The target is a bacterial dTTP/UTP pyrophosphatase.

Target sequence: MTQLILASTSSRRQEILKKANIPFVILPPDINEEAFDKSDPKSMVCELARNKALSVLNKVNDDDIVLGVDTIVYIDNVVLGKPADRADARNMMKMLSGRKHSVISGVCLIGKNGFIKNFHVETEVVFNKLDENEIEEYINTDEPYDKAGGYAIQGLASKFISGINGCYYNVMGLPLSEIYSVIKNII

Starting minibinder: QFYIFPGKGEGPELQEDLLKYVDDAEKIAENTIENLQELIDNGEATDEEIQFKADLTAALERARQ

Here is the predicted structure of the unmutated complex.
Amino acid sequence: MTQLILASTSSRRQEILKKANIPFVILPPDINEEAFDKSDPKSMVCELARNKALSVLNKVNDDDIVLGVDTIVYIDNVVLGKPADRADARNMMKMLSGRKHSVISGVCLIGKNGFIKNFHVETEVVFNKLDENEIEEYINTDEPYDKAGGYAIQGLASKFISGINGCYYNVMGLPLSEIYSVIKNII
Amino acid sequence: QFYIFPGKGEGPELQEDLLKYVDDAEKIAENTIENLQELIDNGEATDEEIQFKADLTAALERARQ
């Protein structure tokens, strides 16, 4: 029986798959993310996703499909990671305020039989213009500090986002519709 | 840990964790390369898939030297 193996410890990715009634098993990936070149964000996220999946491939059954995902926030040719501190979170909110930015995920689906899909998904996100009080109130919460770009569309920052062009779940960190289109006839 | 991208001594094509971990890793790599080539032949391959085929091919050649 083919199982989907999620090579991720992200609770958001687990919640997305559970909400969609897609059964999966978790195996934590083991990669060094700091070694990756950030100058080409689409290539970077695809390579990271692939290496997460590869890092667990020896632990799965022959019929299993491993899913690796990596997600970044990208604006002004800069990848926004997790804020290092409150000042960094403030800068990220100022950069995103009143503008569009990209959330880009790399996806890899791979099996021991040689099955392979490796692609990226991009969603455009539009932030309202934020005043100083809104930014200060937000960065004083716990939400920014474990999120790429310093925000979560599904959380307290939901009131700051006026629209998206693309998959909402990609902004949460798992481009569900494109992943499902690949796996619906396999799982 | 032991899987570094890029710059594992010989450039970006040195991604070979698969070949380190499994007894039949060369067979898995060959099947993966074949499937990647099929995607290319059908006009369905992404740029990322094309690059991965190149990287995996180079890794397999190094492992066989």
């Amino acid at each position: 029986m083919t199982q989907l193996i999620l090579a991720s410890t992200s609770s958001r990715r687990q919640e997305i798959l559970k909400k969609a009634n897609i059964p999966f098993v978790i195996l934590p990936p083991d990669i060094n993310e700091e070694a990756f070149d950030k100058s080409d964000p689409k290539s970077m996220v695809c390579e990271l996703a692939r290496n997460k999946a590869l890092s667990v491939l020896n632990k799965v059954n022959d019929d299993d499909i491993v899913l690796g995902v990596d997600t970044i926030v990208y604006i002004d040719n800069v990848v926004l990671g997790k804020p290092a501190d409150r000042a960094d979170a403030r800068n990220m909110m100022k950069m995103l305020s009143g503008r569009k930015h990209s959330v880009i995920s790399g996806v890899c689906l791979i099996g021991k039989n040689g099955f392979i899909k490796n692609f990226h998904v991009e969603t455009e996100v539009v932030f309202n213009k934020l005043d100083e009080n809104e930014i200060e109130e937000y960065i004083n919460t716990d939400e920014p500090y474990d999120k790429a770009g310093g925000y979560a569309i599904q959380g307290l920052a939901s009131k700051f986002i006026s629209g998206i062009n693309g998959c909402y779940y990609n902004v949460m960190g798992l481009p569900l519709s494109e992943i499902y289109s690949v796996i619906k006839n396999i799982i | 840990q032991f899987y570094i991208f890029p710059g594992k001594g010989e450039g970006p094509e040195l991604q070979e964790d698969l070949l380190k971990y499994v007894d039949d890793a060369e067979k898995i790599a060959e099947n993966t390369i074949e499937n990647l080539q099929e995607l290319i032949d059908n006009g369905e391959a992404t740029d990322e898939e094309i690059q991965f085929k190149a990287d995996l091919t180079a890794a397999l050649e190094r492992a066989r030297q």

Every structure and binding effect described here was predicted by computation, not measured.

## Round 1: Positions 2, 3 and 28

With Phe2Tyr, Tyr3Gln and Ile28Asn, predicted binding came out weaker than for the starting design. These mutations added polarity to the binder's opening loop and second helix. Neither version could be placed reliably on the target, so contacts offered no explanation.

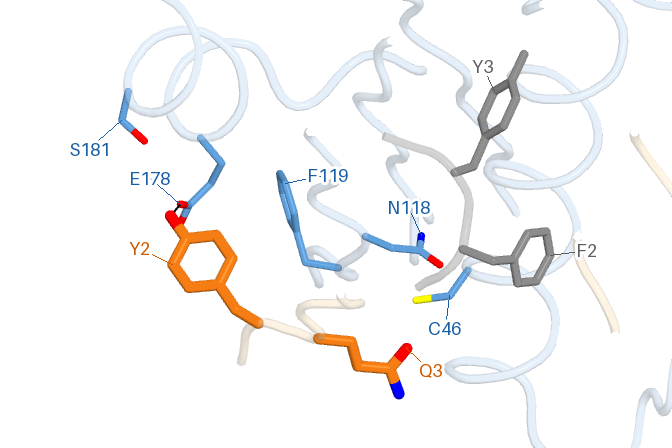
Phe2Tyr and Tyr3Gln near target Cys46, Asn118 and Phe119, with the old binder overlaid on the new pose, old side chains gray, new ones orange and target residues blue. Throughout, dashed lines are the polar contacts of just the one model drawn; the description keeps to bonds found in a majority of the models.

## Round 2: Positions 5, 44 and 49

Together, Phe5Asp, Glu44Met and Glu49Arg disfavored binding in the prediction. They added a charge to one loop, removed one from another and reversed one in helix 3. The binder's placement remained uncertain.

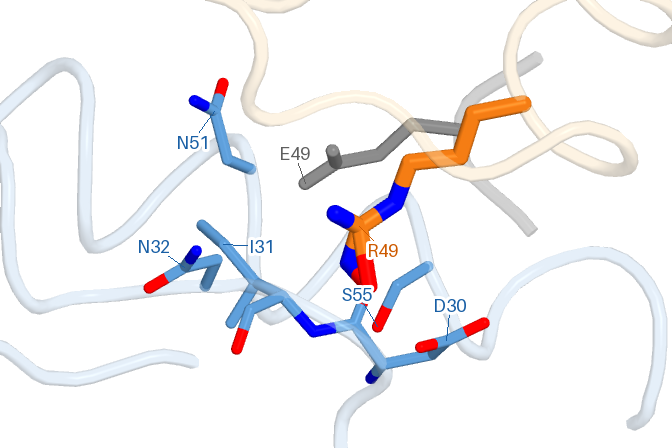
Glu49Arg near target Asp30, Asn51 and Ser55, with the old binder overlaid on the new pose.

## Round 3: Positions 5, 36 and 49

The binder with Phe5Leu, Leu36Asn and Glu49Asp was a weaker predicted hit than the starting design. Two side chains shrank and a hydrophobic one in helix 2 turned polar, again with no dependable interface to interpret.

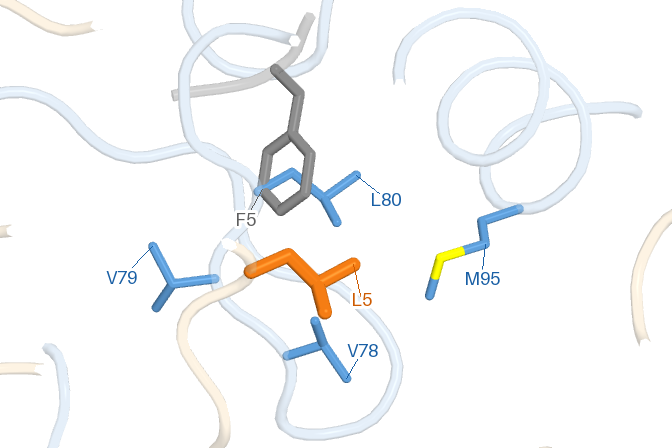
Phe5Leu near target Val78, Val79 and Leu80, with the old binder overlaid on the new pose.

## Round 4: Positions 17, 31 and 48

Set against the starting design, the Asp17Asn, Asn31Arg and Glu48Ser variant was superior in predicted binding and became the working design.

A credible pose emerged. The binder's Arg31, in helix 2, hydrogen-bonded to the backbone of target Lys112 and lay against Asn113, a loop its long side chain could reach. Binder Ser48, in helix 3, nestled against target Cys46, while Asn17 in helix 1 only grazed target Ser55. Arginine's reach and serine's compactness may both have helped, but neither was tested alone.

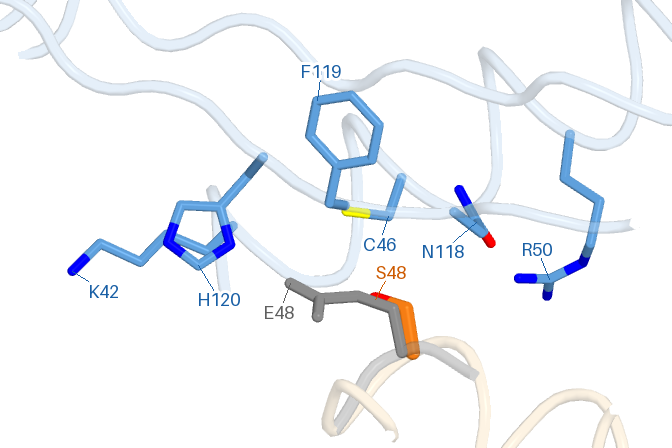
Glu48Ser with target Cys46, Arg50, Asn118 and Phe119.

## Round 5: Positions 5 and 28

Put simply, Phe5Tyr and Ile28Leu were predicted to make the binder stick less tightly than the working design.

The binder's Phe5 had rested on target Leu54, whereas tyrosine found no lasting partner. Its hydroxyl may have suited that hydrophobic spot poorly. Binder Leu28 kept isoleucine's contact with target Lys112, so the loop mutation was the likelier culprit.

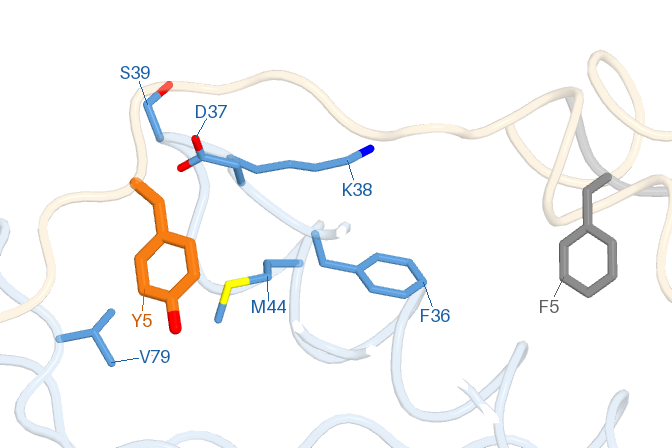
Phe5Tyr near target Phe36, Asp37 and Met44, with the old binder overlaid on the new pose.

## Round 6: Positions 39 and 52

When Leu39Phe and Phe52Leu were applied, predicted binding weakened sharply, and the pose became unreliable.

The binder's Phe52, in helix 3, had bridged target Arg50 and Leu54 on a helix and Ile110 and Ile116 on strands. Leucine may have been too small to span this largely hydrophobic patch. Binder Leu39 had only brushed target Ile116 and Lys117, though a bulky ring there could also have interfered.

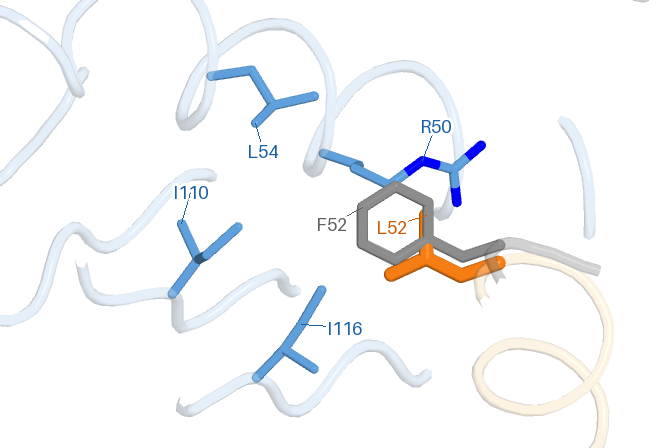
Phe52Leu with target Arg50, Leu54, Ile110 and Ile116.

## Round 7: Positions 46 and 48

With Thr46His and Ser48Tyr, computed binding came out far weaker than for the working design.

The binder's Thr46, in the loop before helix 3, had hydrogen-bonded to the backbone of target Asn118 and leaned on Phe119, while binder Ser48 met target Cys46. Replacing both small side chains with rings left no trustworthy pose, perhaps because this corner lacked room.

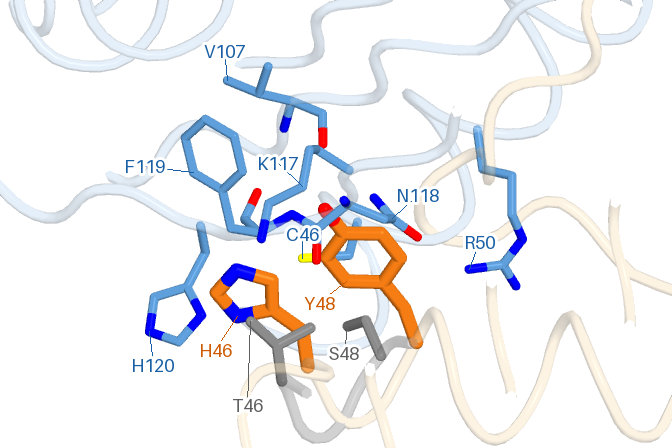
Ser48Tyr and Thr46His overlaid on the earlier design's pose, near target Cys46, Asn118 and Phe119.

## Round 8: Positions 13 and 14

Glu13Gln and Leu14Gly, both in helix 1, favored predicted binding and were carried forward.

Neither new residue held a steady contact, and the binder's Leu14 had only skimmed target Asn51. The pose moved, bringing binder Asn35 against target Gly114, while binder Val22 left target Asn58 and binder Glu49 lost its salt bridge to target Lys117. Glycine may have loosened the helix and let the binder resettle, but the contacts did not clearly explain the gain.

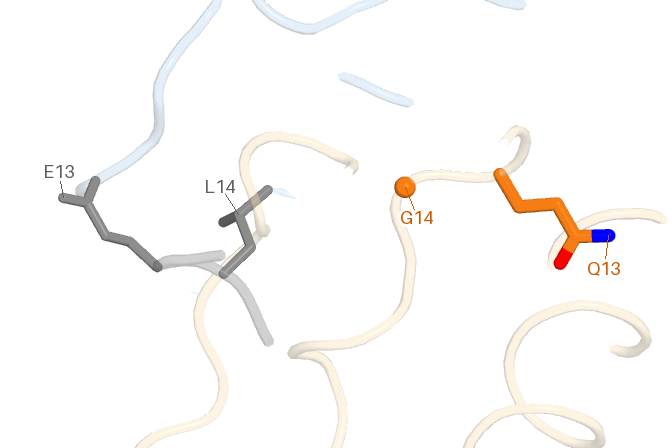
Leu14Gly and Glu13Gln, with the old binder overlaid on the new pose and no target residue close enough to draw.

## Round 9: Positions 36 and 52

The binder with Leu36Phe and Phe52Leu was a much weaker predicted hit than the working design.

The binder's Leu36 and Phe52 had both pressed on target Ile116, and exchanging their side chains left the placement uncertain. Phe52Leu had now featured in two steep drops with different partners, which implicated the missing ring without isolating it.

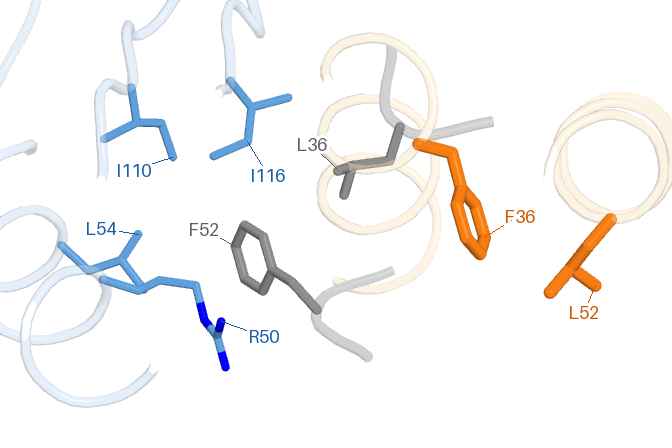
Phe52Leu and Leu36Phe overlaid on the earlier design's pose, near target Arg50, Leu54, Ile110 and Ile116.

## Round 10: Positions 6 and 21

Compared with the working design, the Pro6Asp and Tyr21Phe variant was inferior in computed binding.

The binder shifted, and Phe21 in its first helix lost tyrosine's contact with target Asn58. The binder's Pro6 had had no stable partner, while aspartate just reached target Glu47. Pairing like charges, or losing proline's stiffness in the loop, may have been costly.

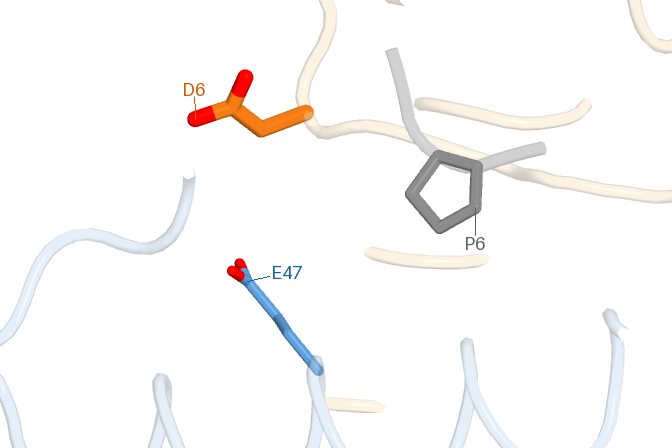
Pro6Asp near target Glu47, with the old binder overlaid on the new pose.

## Round 11: Positions 15 and 21

In short, Gln15Met and Tyr21Val were expected to make the binder stick far less tightly.

In the altered pose, the binder's Val21 no longer met target Asn58, and Met15 added only a glancing touch on target Leu54 where glutamine had nothing steady. Valine's poor fit in helices may have contributed, since the contact changes seemed small for such a drop.

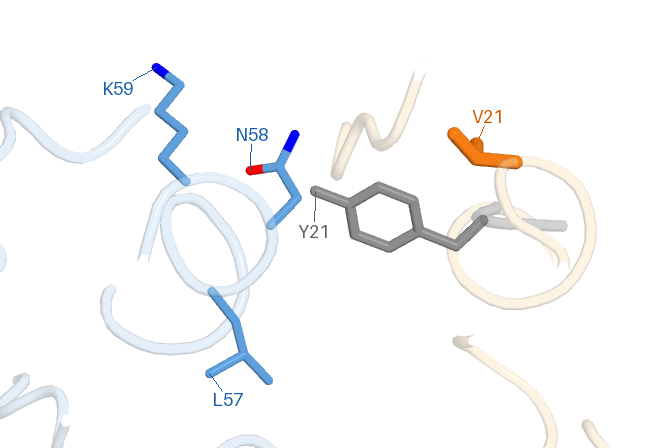
Tyr21Val with target Leu57, Asn58 and Lys59.

## Round 12: Positions 8, 21 and 49

Once Lys8Glu, Tyr21Trp and Glu49Lys were applied, modelled binding weakened greatly, and no reliable pose remained.

The binder's Glu49 had lain against target Asn118 and hydrogen-bonded to its backbone. Lysine's side chain cannot accept a hydrogen bond, which offered one explanation. However, binder position 21 also grew bulkier beside target Asn58, and binder Lys8, in faint contact with target Ala35, had its charge reversed.

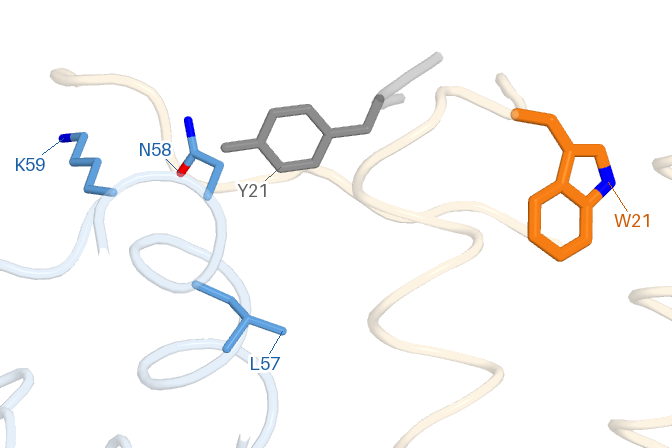
Tyr21Trp overlaid on the earlier design's pose, near target Leu57, Asn58 and Lys59.

## Round 13: Positions 21 and 32

With Tyr21His and Thr32Leu, predicted binding came out stronger, and this variant became the working design.

The binder's Thr32, in helix 2, had touched target Ile116 alone. Leucine also reached Ile110 and Gly114, plausibly covering these nonpolar strand residues better. As the pose adjusted, binder Pro6 replaced Ile4 against target Leu54. Binder His21 gave up the contact with target Asn58, suggesting that it was dispensable. Leu32 looked the likelier contributor, though the mutations were never separated.

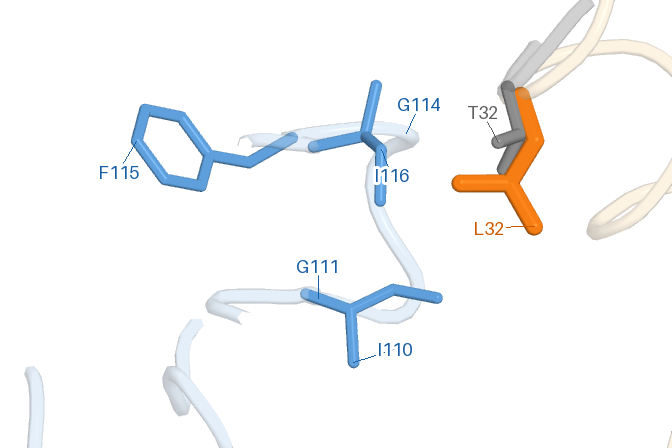
Thr32Leu with target Ile110, Gly114 and Ile116.

## Round 14: Positions 21 and 62

His21Leu and Arg62Ala disfavored predicted binding relative to the working design.

The binder's Leu21 regained contact with target Asn58, but the pose changed and binder Pro6 left target Leu54. Position 62, in the binder's helix 3, had no lasting contact either way. Touching Asn58 was evidently not enough to secure a gain.

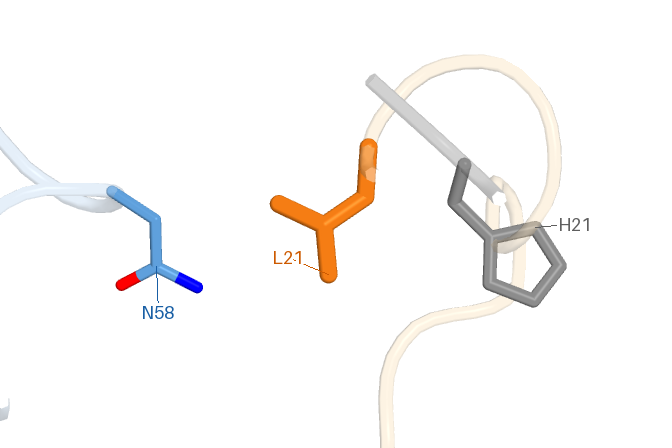
His21Leu near target Asn58, with the old binder overlaid on the new pose.

## Round 15: Positions 8 and 28

The binder with Lys8Arg and Ile28Thr was a comparable predicted hit to the working design, which stayed in place.

The binder's Arg8 kept lysine's positive charge and light touch on target Asp30. Binder Thr28, branched like isoleucine but more polar, still sat against target Lys112. Preserving both contacts probably explained the tie.

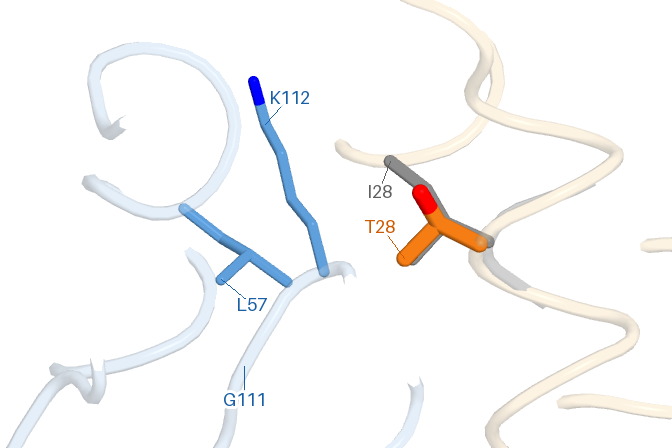
Ile28Thr with target Leu57, Gly111 and Lys112.

## Round 16: Positions 5, 10 and 28

Set beside the working design, the Phe5Tyr, Glu10Pro and Ile28Phe variant was inferior in predicted binding.

The binder's Phe28 kept target Lys112 and added Leu57 and Ile110. In the shifted pose, binder Leu18 and Val22 met target Leu54 and Leu57, respectively, and binder Ser48 hydrogen-bonded to target Arg50. But binder Phe52 lost target Leu54 and Ile110, and binder Pro6 also left Leu54. Binder Tyr5 dropped phenylalanine's light contacts, while position 10 stayed unengaged. The new ring at 28 may have displaced Phe52 at a cost the new contacts could not repay.

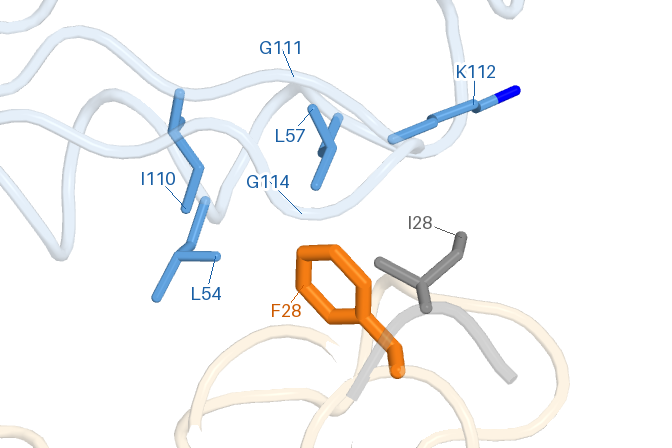
Ile28Phe with target Leu54, Leu57, Ile110 and Lys112.

## What this target wants

The best design came from round 13 and combined Glu13Gln, Leu14Gly, Asp17Asn, Tyr21His, Asn31Arg, Thr32Leu and Glu48Ser. Its predicted binding was far better than the starting design's, with a confidently modelled interface.

Final sequence: QFYIFPGKGEGPQGQENLLKHVDDAEKIAERLIENLQELIDNGEATDSEIQFKADLTAALERARQ

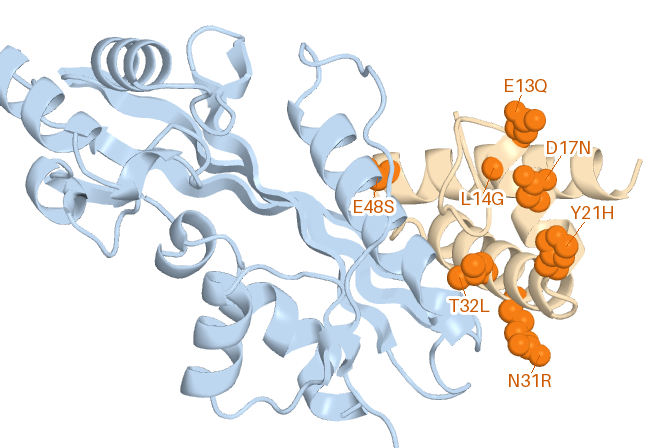
The final complex, with the target pale blue, the binder pale orange and side chains that differ from the start shown as orange spheres.

The predictions favor a hydrophobic center. The binder's aromatic Phe52 spanned target Arg50, Leu54, Ile110 and Ile116, backed by leucines at 32 and 36 on the strands and by Pro6 on target Asn51 and Leu54.

Around it, they favor polar residues that hydrogen-bond to the target's backbone: binder Arg31 to Lys112, Asn35 to Gly114, and Thr46 and Glu49 to Asn118. A small serine suited binder position 48 beside target Cys46, and isoleucine or threonine suited position 28 beside target Lys112.

Since mutations always came in groups, the warnings are inferences. The predictions argue against shrinking the binder's Phe52, putting rings at 46 and 48, reversing the charge at 49 or placing tyrosine at 5, and against adding contacts that pull Phe52 off its hydrophobic patch.